# Fitting a nanobody to a DUF6848 protein

How does one binder satisfy a surface that is greasy in one place and charged in the next? This site, on a DUF6848 domain-containing protein from Desulfovibrionaceae, combined hydrophobic helical faces with acidic and basic side chains and exposed backbone. Burying carbon is generally favorable, but burying a polar group without a partner carries a cost.

The target sequence: MADDTPTKATEYVELKHEFFDRFKDADVTFKFHFKRPSTPQVARVQKSVLKNAGQAFRNLIMETVKPEDKDALKTALDEYSGLASTFGGALMASCGFGDLGN

The starting nanobody: EVQLVESGGGLVQPGGSLRLSCAASGSSISGHTMAWYRQAPGKGRELVAGIYGANYPAYADSVKGRFTISRDNAKNTLYLQMNSLRPEDTAVYYCAFIDNGVPSEYRKEYWGQGTLVTVSS

This is the structural model for those sequences.
Amino acid sequence: MADDTPTKATEYVELKHEFFDRFKDADVTFKFHFKRPSTPQVARVQKSVLKNAGQAFRNLIMETVKPEDKDALKTALDEYSGLASTFGGALMASCGFGDLGN
Amino acid sequence: EVQLVESGGGLVQPGGSLRLSCAASGSSISGHTMAWYRQAPGKGRELVAGIYGANYPAYADSVKGRFTISRDNAKNTLYLQMNSLRPEDTAVYYCAFIDNGVPSEYRKEYWGQGTLVTVSS
Repeated sequence: MADDTPTKATEYVELKHEFFDRFKDADVTFKFHFKRPSTPQVARVQKSVLKNAGQAFRNLIMETVKPEDKDALKTALDEYSGLASTFGGALMASCGFGDLGN
Repeated sequence: EVQLVESGGGLVQPGGSLRLSCAASGSSISGHTMAWYRQAPGKGRELVAGIYGANYPAYADSVKGRFTISRDNAKNTLYLQMNSLRPEDTAVYYCAFIDNGVPSEYRKEYWGQGTLVTVSS
């Protein structure tokens, strides 16, 4: 008896962000890979984002980033703390919590 | 320098609707944190709704299901659609922008001048 229920294999999603840093007069590009957040991780963000969005998103992305990307992400966040909300918001949206439409 | 100009406030009856706009200049709004705050007479300024990263929205409990935050990157404009308005929604509404695309030591909050919403019969 074979159970051939398919398992989705995508473990990480790639998120890319490119912007112009006017203080460096240069385009900057970041690309990181993140696991799909667990239900408890999503709930924690939803409960805390209005209180402190930067910290809520930083915790989320540091907990979900691919291990090979973690040091680079930490370095990027030290230089550009706003990236926490950029990537955290994108990751939440990728899980269906973005614009709900009307 | 980022500048924000709110519009769309006014007098409306309970149960009515308004759409607020916040036109930004000096920076693209795409990918940055933006929010609506409000301040009622005699009260502190409170966060109403925020939009983060790739348009992830969050709402204060008092407005969930009634208000919708959105933005149009091509027009560089943030919106707040307010439905089912109540007298307790009466406040000056402020648009806020936080630049996520600068080094951390240069981040600051930018604010508009506000637009008055009065909900009264």

All structures and binding outcomes here were computed, and none was tested by experiment. Numbering runs sequentially along each chain, without an antibody scheme. Each variant was compared with its parent, the best design up to that point.

## 1. S104Y and R107K

We began in the binder's CDR3. S104 hydrogen-bonded to the target's D78, E79 and S81, largely through their backbone, while R107 bonded to S81 and lay against G82. Mutating both was predicted to impair binding severely. Neither new residue held a contact, and neighboring interactions weakened too. Tyrosine was probably too bulky for the serine's niche.

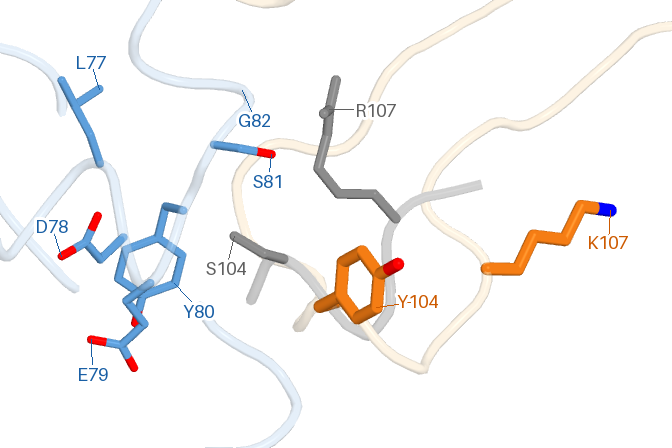
S104Y and R107K beside target residues L77 to G82, with old side chains in gray, new ones in orange and the target in blue. Only one of the repeated predictions is pictured each time, with dashes for its possible hydrogen bonds; only those that persist from model to model count as bonds in the text.

## 2. G53R and D99Q

The binder's G53, in CDR2, grazed the target helix around T86 and G89, and its D99, in CDR3, formed a salt bridge with target R22. This pair was predicted to be highly damaging. The variant could not be placed reliably, so crowding by arginine and loss of the charge pair remained only possible explanations.

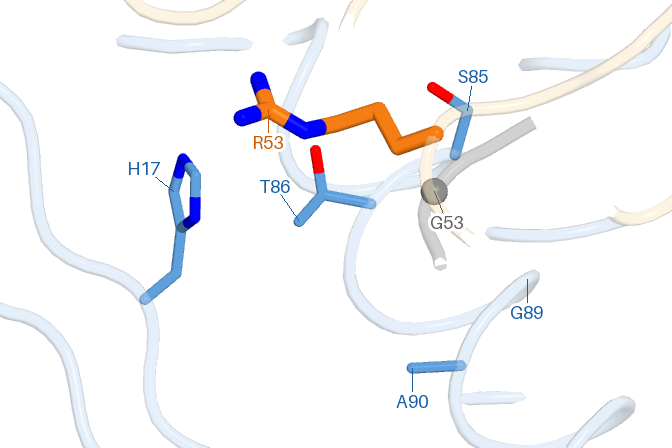
G53R with target H17, S85, T86, G89 and A90.

## 3. N100D and R107A

Binder N100 and R107 both rested against target G82, with R107 also bonding to S81. Here the prediction was for impaired binding. D100 stayed against G82, but A107 lost touch. Either the shortened side chain or a new charge near an acidic stretch could have been responsible.

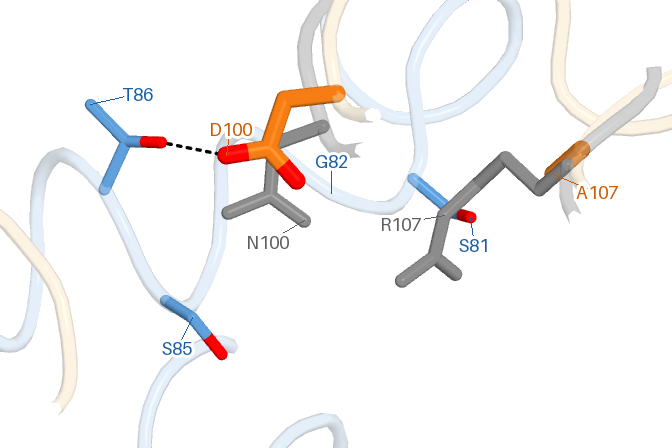
N100D and R107A near target S81, G82, S85 and T86.

## 4. Y52T

Binder Y52, in CDR2, covered a hydrophobic patch made by target V49, A53 and F57. Threonine alone was predicted to be severely damaging, and no dependable pose emerged. A short side chain presumably could not fill the space the ring had occupied.

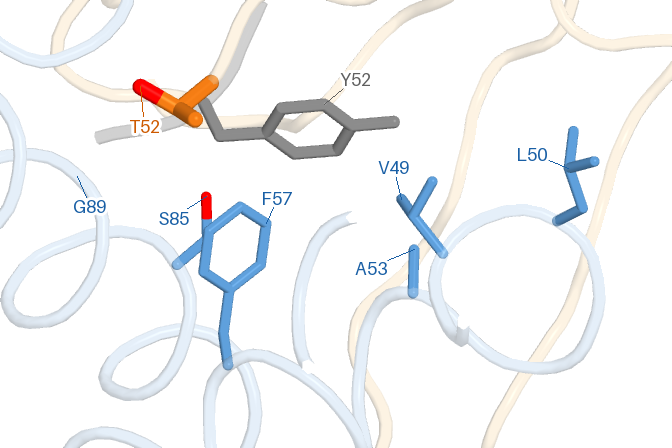
Y52T among target V49, L50, A53, F57, S85 and G89.

## 5. S104L and Y106F

Alongside the hydrogen bonds of binder S104, binder Y106 leaned on target F23. Removing both hydroxyls was predicted to impair binding greatly. F106 still met F23, but L104 kept only the backbone bond to E79, and the R22 salt bridge and some of binder P103's packing disappeared. That pointed toward the serine, though it was never changed alone.

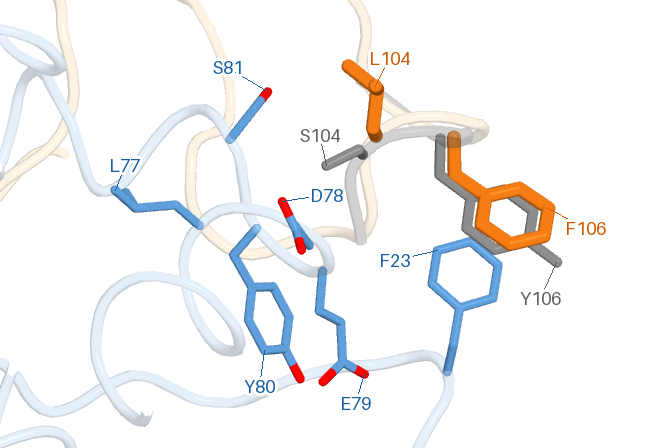
S104L and Y106F with target F23 and L77 to S81.

## 6. Y56S and V102I

Binder Y56, in CDR2, nestled among target F57, G89, M92 and F97, while V102, in CDR3, touched F23. The combination was predicted to be very damaging and gave no trustworthy complex. Emptying the hydrophobic hollow seemed a likelier cause than slightly enlarging the valine.

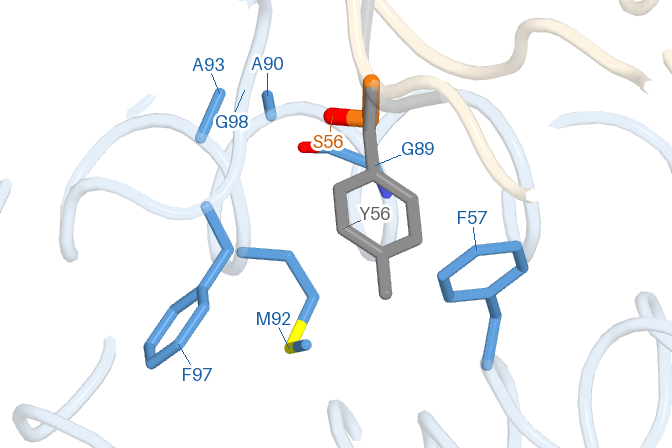
Y56S, with the variant overlaid on the parent's pose, near target F57, G89, M92 and F97.

## 7. Y56V and A58L

The next variant changed the same tyrosine together with binder A58, which lay against target L50. Predicted binding suffered badly. V56 reached G89, M92, A93 and F97 but not F57, and L58 met Q46 and V49 instead of L50. Hydrophobicity was apparently insufficient without the matching shape.

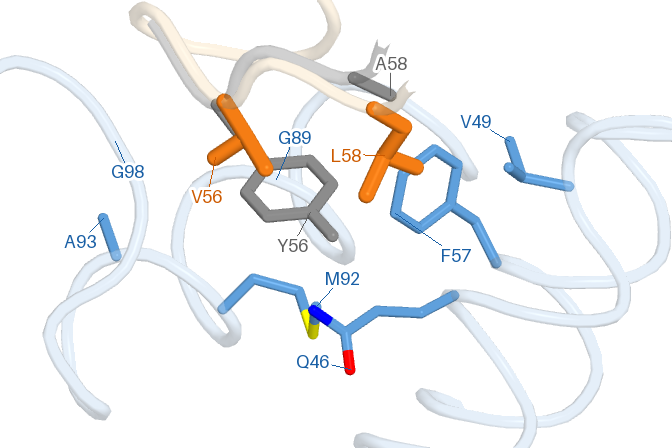
Y56V and A58L near target Q46, V49, F57, G89 and M92.

## 8. G53L and R107P

Binder G53 sat at the edge of the target's S85 to A90 stretch, and R107 engaged S81 and G82. These mutations were predicted to do heavy damage, leaving the pose uncertain. Leucine may have crowded the helix, or proline may have distorted CDR3.

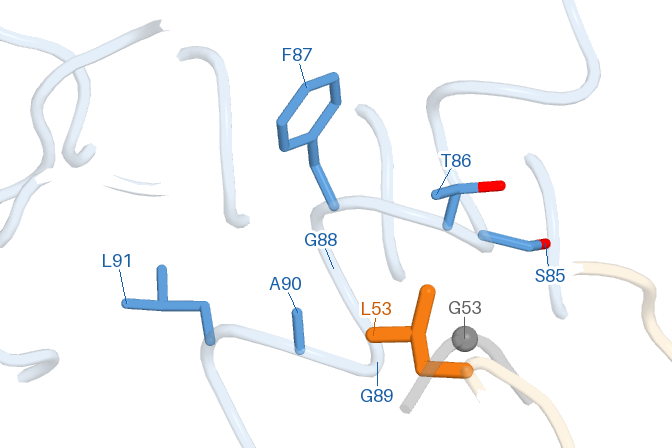
G53L, with the variant overlaid on the parent's pose, beside target S85 to L91.

## 9. V102A and R107L

This variant trimmed binder V102, against target F23, and replaced R107, beside S81 and G82. It was predicted to improve binding and became the parent. A102 only brushed F23 and Y80, while L107 covered G82 without the hydrogen bond. Leucine may suit the flat surface over a glycine, but the gain could have come from either mutation.

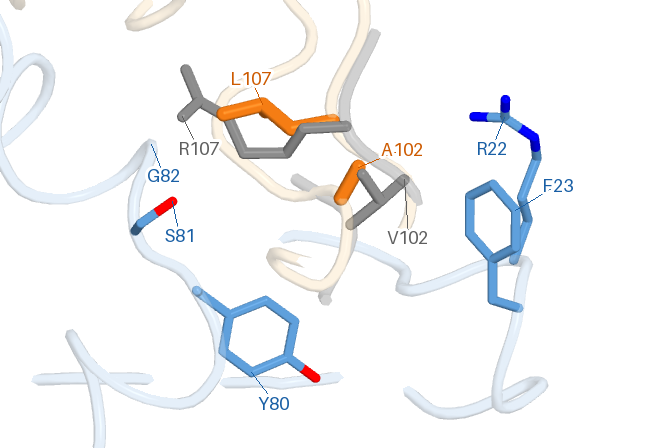
V102A and R107L with target R22, F23, Y80, S81 and G82.

## 10. Y56Q

Now binder Y56 was changed alone, in its hollow among target F57, G89, M92 and F97. Glutamine was predicted to impair binding. It bonded to the backbone of target A93 and G98 and touched G89, M92 and L100, but left both phenylalanines. The polar bonds apparently did not repay the lost aromatic packing.

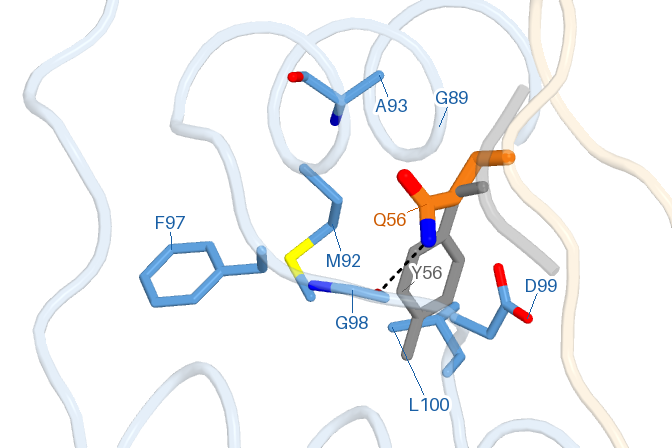
Y56Q near target G89, M92, A93 and F97 to L100.

## 11. H32N and P57T

In this parent, neither the binder's H32, in CDR1, nor its P57, in CDR2, held a lasting target contact. The pair was predicted to be advantageous and was carried forward. N32 remained unengaged, while T57 hydrogen-bonded to the backbone of target G98. Replacing proline frees a backbone NH and here added a hydroxyl, a plausible benefit, although N32 may have contributed indirectly.

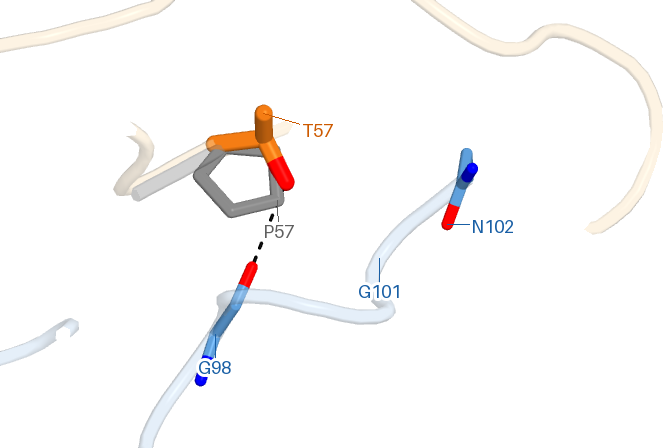
P57T beside target G98, G101 and N102.

## 12. D99R and A102G

Binder D99 paired with target R22, and A102 by now rested on F23. Binding was predicted to be strongly impaired by this variant. R99 found no partner, G102 scarcely reached the target, and binder P103 slipped from D21 and Y80. Like charges facing each other and a more flexible loop could both have contributed.

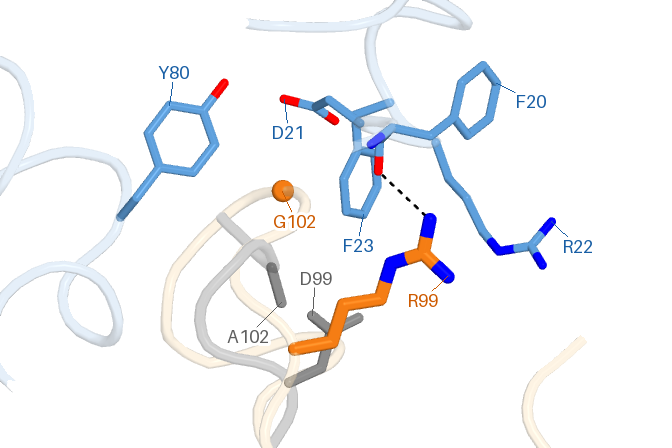
A102G and D99R near target F20 to F23 and Y80.

## 13. G101D

Binder G101, in CDR3, lightly touched target F19, D21 and Y80. Aspartate was predicted to improve binding, giving a new parent. It hydrogen-bonded to target H17 and lay against F19. This new hold on the strand seemingly outweighed losses elsewhere, including the bond from binder G31 to target T86.

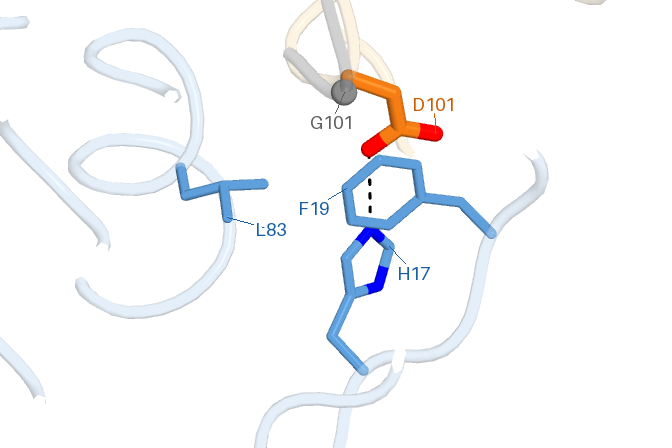
G101D with target H17, F19 and L83.

## 14. D99Y and P103L

Binder D99 still paired with target R22, and P103 fitted against D21, F23 and Y80. Replacing both was predicted to be deeply damaging. Y99 had no stable contact, L103 merely grazed E79, and binder L107 left G82. The loop may have lost both an anchor and the shape that proline imposed.

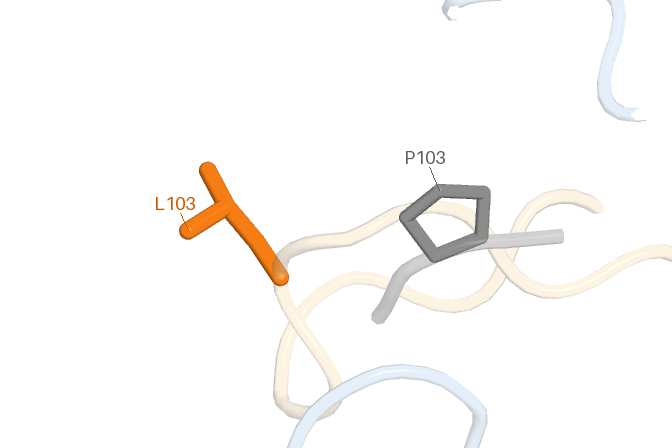
P103L, with the parent binder overlaid on the new pose and no target residue near enough to draw.

## 15. Y56M and N100L

Binder Y56 occupied its hollow, while N100 touched target G82 and now also bonded to T86. The prediction marked this variant as damaging. M56 met V45, V49, F57 and M92 but missed G89 and F97; L100 touched G82 and S85 without the hydrogen bond. Either loss might explain the result.

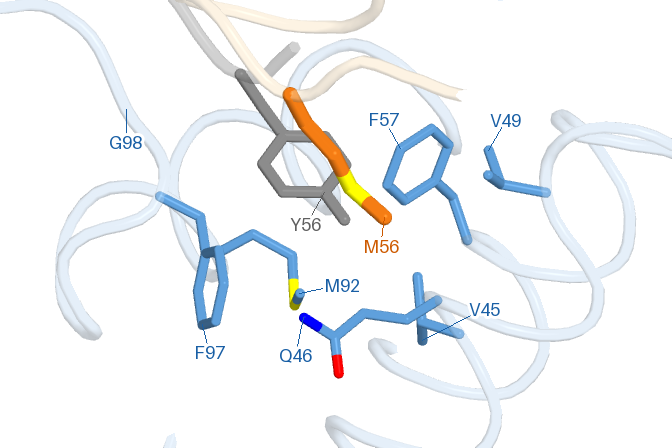
Y56M among target V45, Q46, V49, F57, M92, F97 and G98.

## 16. Y106M

Binder Y106 lay against target F23. Methionine was predicted to be tolerated, with no clear gain, so the parent stayed. M106 kept the contact, suggesting that a ring was unnecessary. The salt bridge from binder D99 to target R22 also vanished, so that pair may be dispensable in some settings.

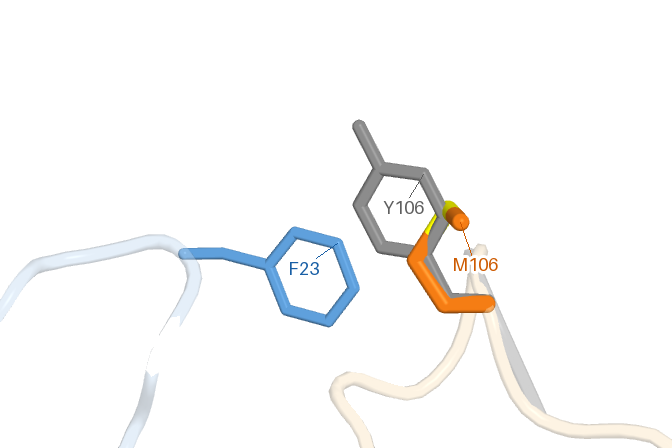
Y106M beside target F23.

## 17. N55L

Binder N55, in CDR2, formed a backbone-to-backbone hydrogen bond with the target's D99. Leucine left predicted binding essentially unchanged and was not adopted. The bond persisted, as one might expect when the side chain takes no part in it.

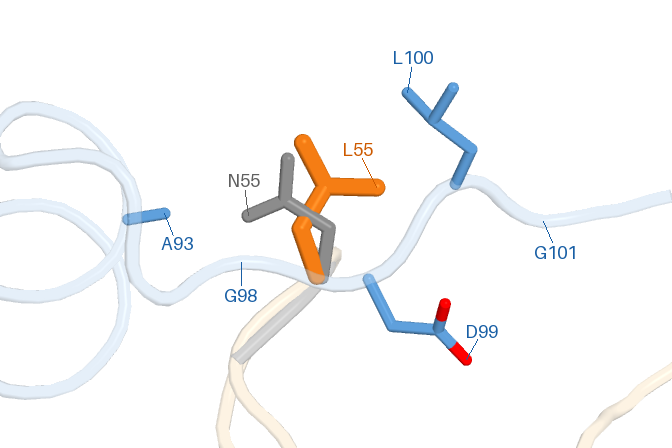
N55L near target A93 and G98 to G101.

## 18. G53Y and N100L

Binder G53 skimmed target S85 and T86, and N100 engaged G82 and T86. Together the mutations were predicted to impair binding. Y53 found room against T86, G89 and A90, but binder Y56 shifted from G89 toward V49 and L107 left G82. L100 again lacked the T86 bond. The added packing may not have compensated for these changes.

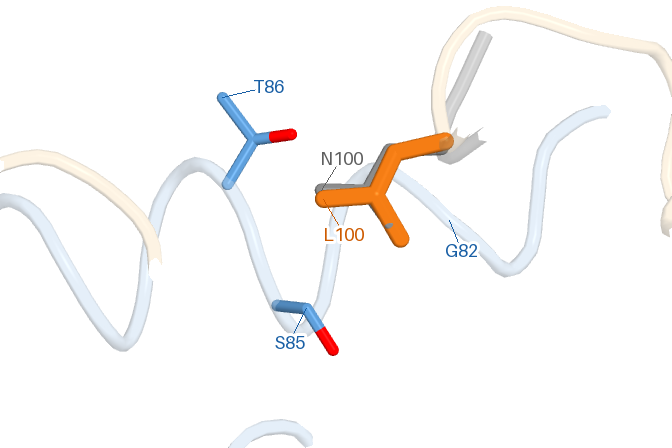
N100L with target G82, S85 and T86.

## 19. Y52F

Binder Y52 covered target V49, A53 and F57. Removing its hydroxyl was predicted to be tolerated, without displacing the parent. F52 kept the same partners. Set beside the threonine result, this suggested that the ring did the work.

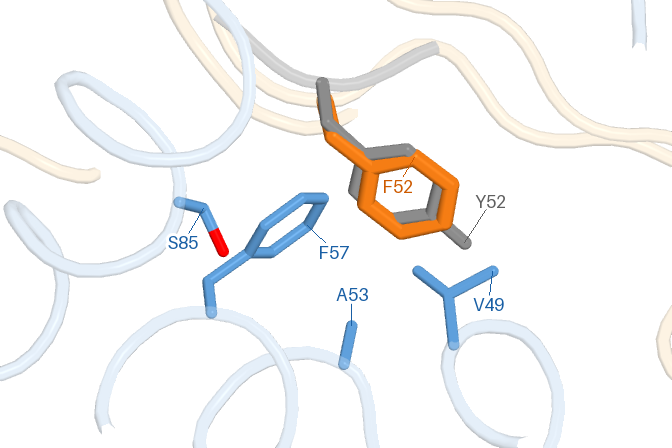
Y52F with target V49, A53, F57 and S85.

## What this target wants

The best design was variant 13, carrying H32N, P57T, G101D, V102A and R107L. It was predicted to bind far better than the starting nanobody, with a confidently modelled interface.

Its sequence: EVQLVESGGGLVQPGGSLRLSCAASGSSISGNTMAWYRQAPGKGRELVAGIYGANYTAYADSVKGRFTISRDNAKNTLYLQMNSLRPEDTAVYYCAFIDNDAPSEYLKEYWGQGTLVTVSS

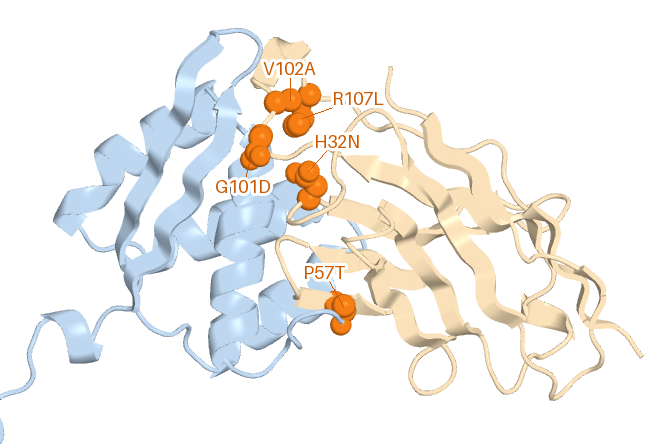
The final complex, with the target in pale blue, the binder in pale orange and side chains that differ from the start as orange spheres.

In CDR2, the predictions favored aromatic rings against the target's hydrophobic helices: tyrosine or phenylalanine at binder position 52, over V49, A53 and F57, and tyrosine at 56, among F57, G89, M92 and F97. Framework L47 added contact with target L50. Position 55 contributed through its backbone. Threonine at 57 arrived in a favorable pair, though its bonds to target G98 were not among the final model's steady contacts.

In CDR3, they favored precise polar contacts: binder S104 against the target backbone from D78 to S81, D101 with H17, N100 with T86, and, less certainly, D99 with R22. Around these, nonpolar surfaces fitted well, with binder P103 against target D21, F23 and Y80, tyrosine or methionine at 106 against F23, and leucine at 107 over G82, introduced together with alanine at 102.

The predictions argued most directly against giving up the ring at binder position 52 or 56. They also disfavored every variant that enlarged G53 or S104 or replaced D99, N100 or P103, though those mutations were only ever tried in pairs.